Client: Which surface of the target does the binder cover?

Consultant: The target is a putative snRNP Sm-like protein from the DPANN group. The binder, a 73-residue minibinder, pairs its first strand with an exposed target strand and lays its first helix across the neighbouring sheet. Nothing here comes from an assay: the structures and all effects on binding are model predictions.

Client: Here is the target: MNDMNISRPFDLLNNAIGKPVLLKLKGNKQFRGKLQAFDQHMNVVLEEVDELEDGKKIETIGKALIRGDTIIYIAP

And the starting binder: QEILERDFESLLELAEEIIEEIAEEGDGEEIIFVFNDYRENSEYDLRKLLALIFSYRKNKKIKKPFKIRILFN

Each round mutates the parent sequence, the best binder so far. The first is R to E at position 6, where the helical arginine only grazes target Q40 and H41.

Consultant: It ranks about the same and is not kept. E6 just brushes H41, so charge probably matters little at this fringe.

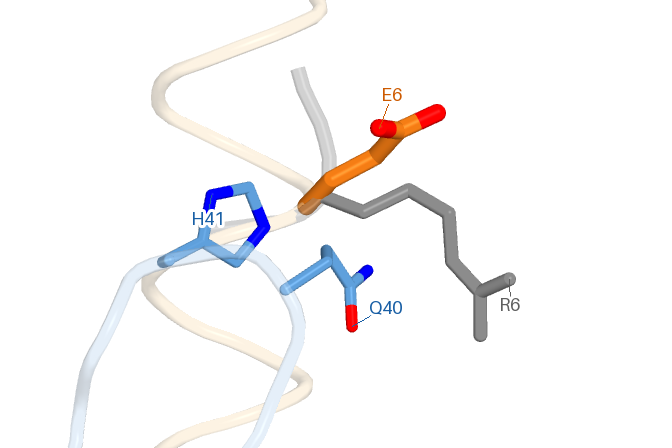
R to E at position 6 beside target Q40 and H41, with the old side chain gray, the new one orange and target residues blue. Dashes in these pictures mark polar contacts in a single prediction; the text follows the consensus of the predictions, so the two can differ.

Client: Next come L to N at position 14, E to W at 30, I to L at 32 and V to I at 34. L14 rests on target D39, N43, V45 and L65. The others pair backbones with the target strand, with I32 and V34 also touching target F31.

Consultant: The variant ranks far worse, with no reliable placement on the target. Polar asparagine may suit the greasy V45 and L65 poorly, but no mutation is isolated.

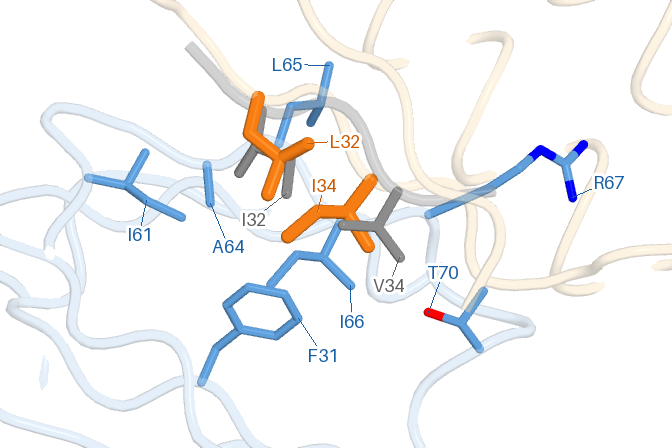
V to I at position 34 and I to L at 32, overlaid on the earlier pose, near target F31, I61, A64 and I66.

Client: What about I to L at position 18, E to A at 21 and 30, and L to I at 71? I18 touches target V45 and K63, E21 bonds to Q36 and K63, E30 pairs with the target strand, and L71 makes little contact.

Consultant: Far worse in rank, and the model cannot settle on a complex. Losing E21's bonds or reshaping the hydrophobic side chains could contribute.

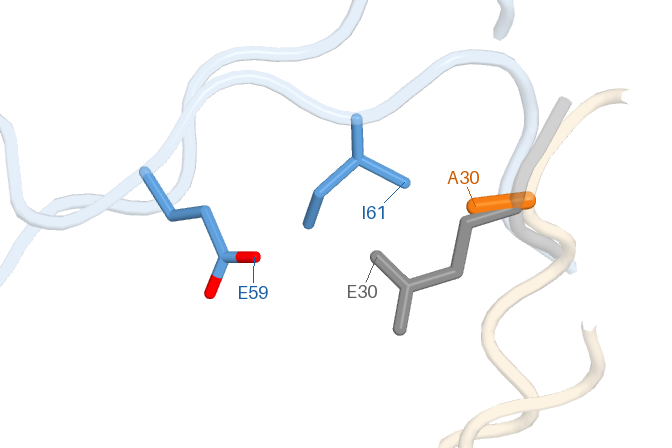
E to A at position 30, near target E59 and I61.

Client: And I to M at position 18 alone, against target V45 and K63?

Consultant: That ranks better and becomes the parent sequence. M18 keeps both contacts and adds target L65, probably because a longer, flexible side chain reaches further across the hydrophobic patch.

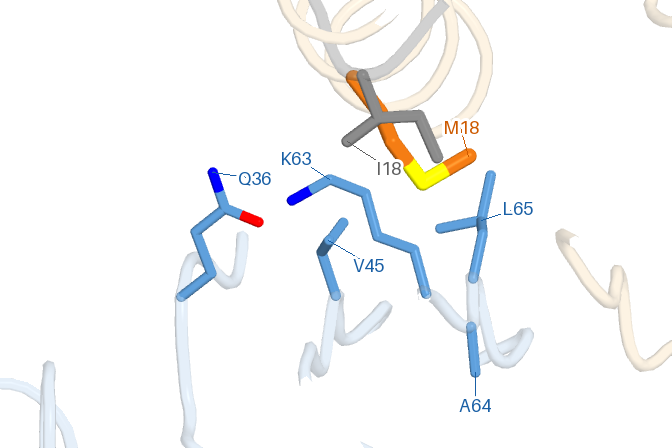
I to M at position 18, among target V45, K63 and L65.

Client: Now R to E at position 6, E to Q at 29, F to L at 33 and Y to K at 38. E29 touches target G62 and F33 touches L65, while R6 and Y38 are peripheral.

Consultant: Together they rank better, and all four carry forward. L33 still meets L65, and the other three make only glancing contact. Binder D7 regains a salt bridge to target R67, and binder S10 a hydrogen bond to target D39. Those may help, though no single mutation can take the credit.

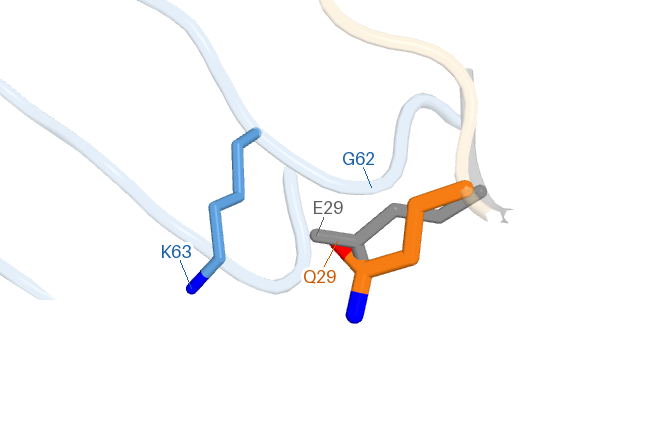
E to Q at position 29, beside target G62 and K63.

Client: Then V to Y at position 34 and N to F at 73? V34 sits against target F31, I66 and T70, and N73 hydrogen-bonds with target K26.

Consultant: The pair ranks far worse and yields no trustworthy pose. Tyrosine may overfill valine's niche, and phenylalanine cannot make asparagine's side-chain hydrogen bond.

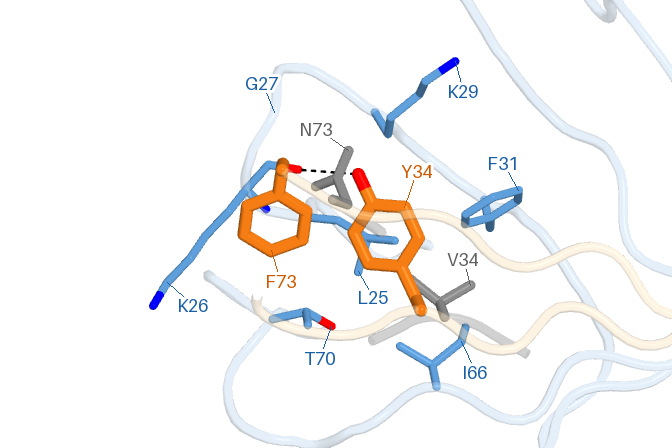
V to Y at position 34 and N to F at 73, near target K26, F31, I66 and T70.

Client: How about E to I at position 30 alone? The glutamate pairs with the backbone of target G62 and K63, close to the like-charged E59.

Consultant: It ranks worse. I30 keeps the pairing and removes the repulsion, but binder L14 loses target V45, and binder N36 loses hydrogen bonds to target K26 and D69. The local contacts don't explain the drop.

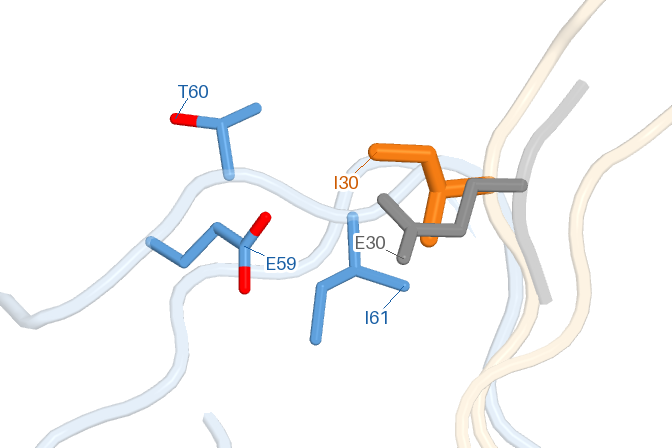
E to I at position 30, near target E59, T60 and I61.

Client: Suppose E to I at position 30 comes with I to L at 32 and L to V at 71. E30 pairs as before, I32 contacts target F31, I61 and A64, and L71 now lies on target K29 and F31.

Consultant: This combination ranks far worse. I30 and L32 preserve the pairing, and L32 the packing, but V71 has no lasting contact. Valine may be too short there.

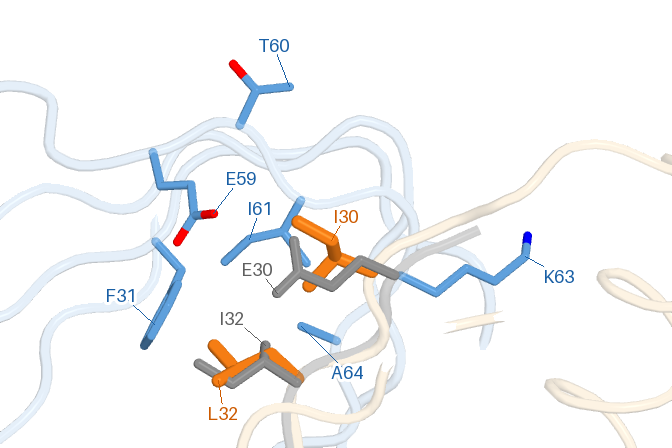
I to L at position 32 and E to I at 30, near target F31, E59, I61 and A64.

Client: Next are L to M at position 11, I to A at 22, E to I at 30 and R to M at 69. L11 touches target N43 and L65, I22 touches K63, E30 pairs backbones, and R69 forms salt bridges with target E51 and E59.

Consultant: They rank far worse, and the binder's position becomes uncertain. Losing R69's charge and I22's bulk is a plausible cause.

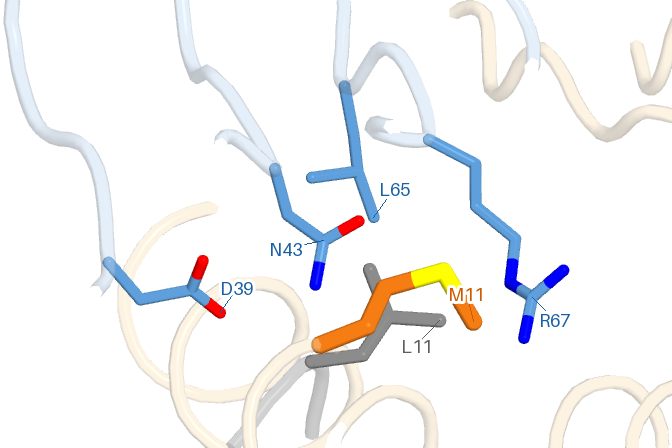
L to M at position 11, near target N43, L65 and R67.

Client: What of E to K at position 21, E to I at 30, R to E at 47 and R to M at 69? E21 bonds to target Q36 and K63, E30 and R69 sit as before, and binder R47 has no regular partner.

Consultant: The ranking is far worse. K21 leans on Q36, I30 stays paired, position 47 remains free, and M69 hardly reaches E59. Both variants lacking R69 fare badly, which suggests its salt bridges matter, although neither isolates it.

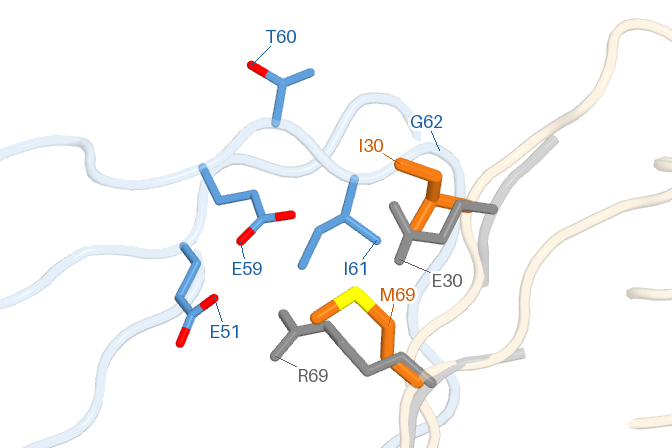
E to I at position 30 and R to M at 69, near target E51, E59 and I61.

Client: And I to W at position 32, R to E at 39 and L to M at 71? I32 and L71 both contact target F31, and R39 lies against the like-charged target R67.

Consultant: That set ranks far worse. M71 keeps leucine's contacts, but W32 leaves F31 and reaches target E51 and E59, while binder E39 sits near the acidic target D69. Excess bulk and a new repulsion may both cost something.

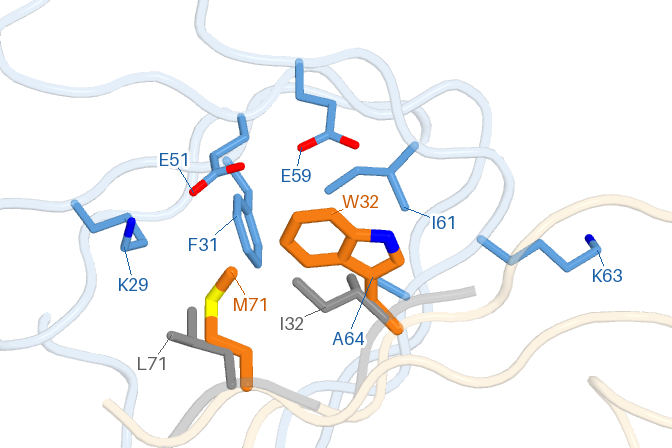
I to W at position 32 and L to M at 71, near target K29, F31, E51 and E59.

Client: Now E to K at position 21 with I to L at 32. Besides bonding to target Q36 and K63, E21 lies near target E47. I32 contacts target F31, I61 and A64.

Consultant: This pair ranks better, giving a new parent sequence. L32 keeps the same partners, and K21 rests on Q36, giving up glutamate's bonds but also its repulsion from E47. That relief may help. Both mutations appeared in poorly ranked combinations, so their company evidently matters.

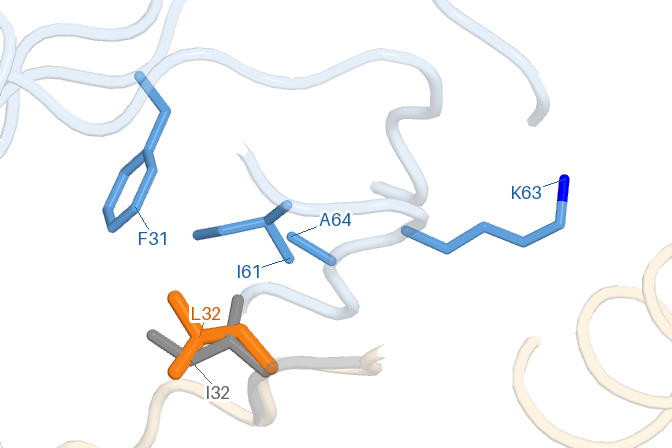
I to L at position 32, among target F31, I61 and A64.

Client: Then L to M at position 11, D to S at 27 and E to I at 30? L11 touches target N43, L65 and R67, D27 has no steady partner, and E30 still pairs near target E59.

Consultant: The trio ranks better and joins the parent sequence. M11 keeps those contacts, S27 stays free, and I30 pairs without the repulsion. Binder F8 gains target R67, and binder I31 regains target K63. Since I30 alone ranked worse earlier, the gain probably depends on the other mutations or the changed background.

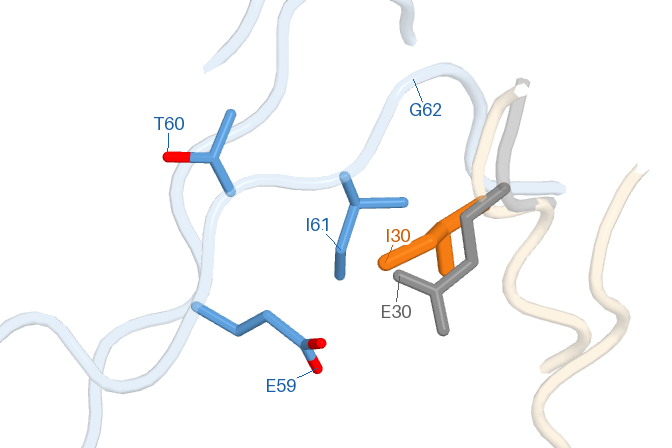
E to I at position 30, alongside target E59, I61 and G62.

Client: What does F to Y at position 35 do? The ring lies against target R67.

Consultant: It ranks far worse. Y35 still meets R67, but binder F8 loses that contact, and binder N36 loses its hydrogen bond to the backbone of target D69. Perhaps the added hydroxyl has no room and shifts its neighbours.

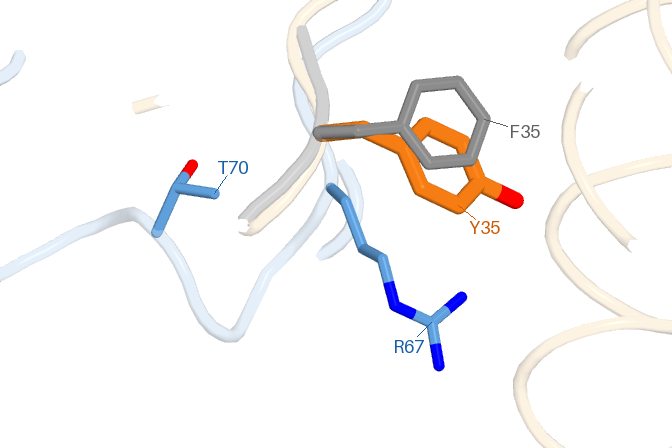
F to Y at position 35, beside target R67 and T70.

Client: Next, D to S at position 7, Q to D at 29, I to P at 30 and D to A at 37. D7 and D37 form salt bridges with target R67 and K26 respectively, and Q29 and I30 meet target G62 and K63.

Consultant: These rank far worse. S7 adds a hydrogen bond to target N43, but both salt bridges vanish, and D29 and P30 retain only G62. Proline lacks a backbone amide hydrogen, so it probably frays the strand pairing.

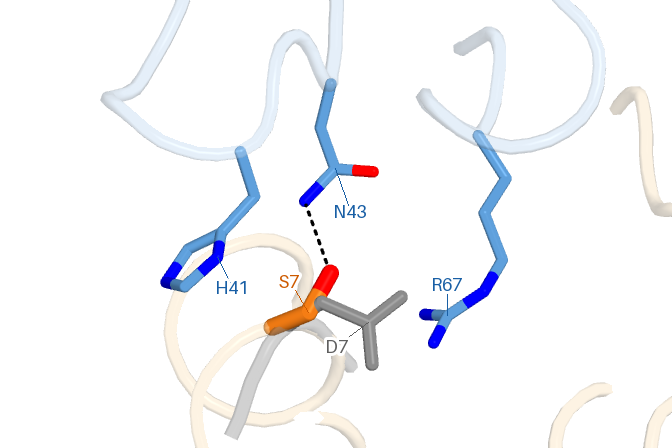
D to S at position 7, near target H41, N43 and R67.

Client: And M to Y at position 18, where methionine spans target V45, K63 and L65?

Consultant: Tyrosine ranks far worse. It loses all three and touches target A37 instead, suggesting that the rigid ring cannot fit where methionine does.

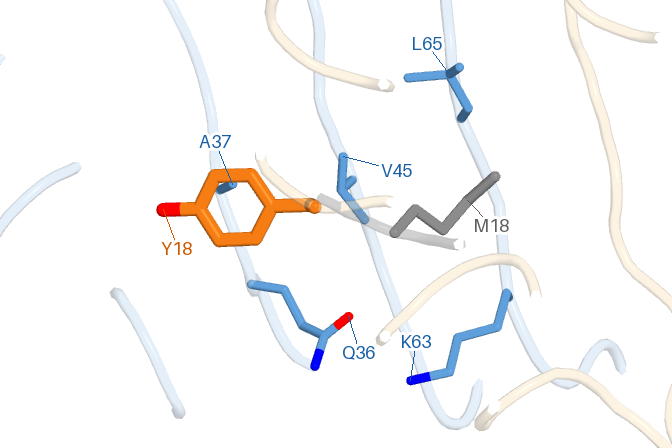
M to Y at position 18, near target A37, V45, K63 and L65.

Client: How about A to I at position 15 and I to L at 30? A15 only skims target L65, and I30 pairs with target G62 and K63.

Consultant: The result ranks far worse. I15 now presses on L65 and L30 adds target E59, yet binder M11 loses target N43 and binder F8 loses target R67. Extra bulk at 15 may displace the helix, though either mutation could be responsible.

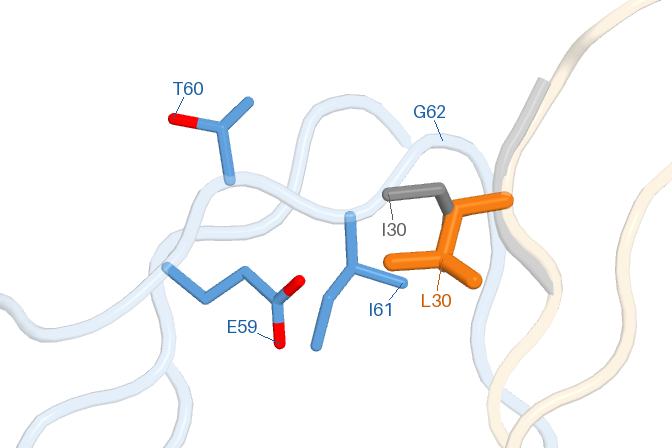
I to L at position 30, near target E59, I61 and G62.

Client: Which design is best overall?

Consultant: The parent sequence from round 13, which ranks far better than the start and has a confidently predicted interface: QEILEEDFESMLELAEEMIEKIAEEGSGQIILLVFNDKRENSEYDLRKLLALIFSYRKNKKIKKPFKIRILFN

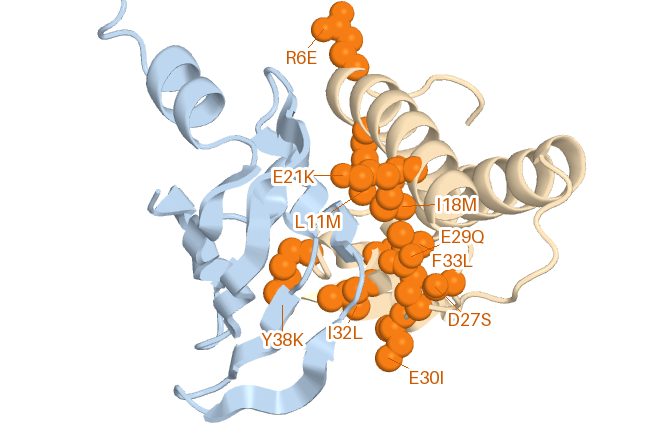
The final complex, with the target pale blue, the binder pale orange and side chains that differ from the start as orange spheres.

Client: So what does this target want from a binder?

Consultant: The predictions favor an unbroken strand at binder positions 30 to 34, paired with the target from G62 to R67. They favor modest aliphatic side chains toward target F31, with leucine at 32 and valine at 34, and phenylalanine at 35 against target R67. On the helix, M11, L14 and M18 cover the patch around target N43, V45 and L65.

Around that core, the favored design matches charges: binder D7 and D45 with target R67, D37 with target K26, K21 with target E47, and R69 with target E51 and E59. These preferences come from contacts and grouped mutations, so they are less certain.

The clearest things to avoid are tyrosine at 18 and at 35, each far worse by itself. Large rings at 32 or 34, proline in the strand, a polar residue at 14 and loss of R69 also look unfavorable in the predictions, though only as parts of combinations.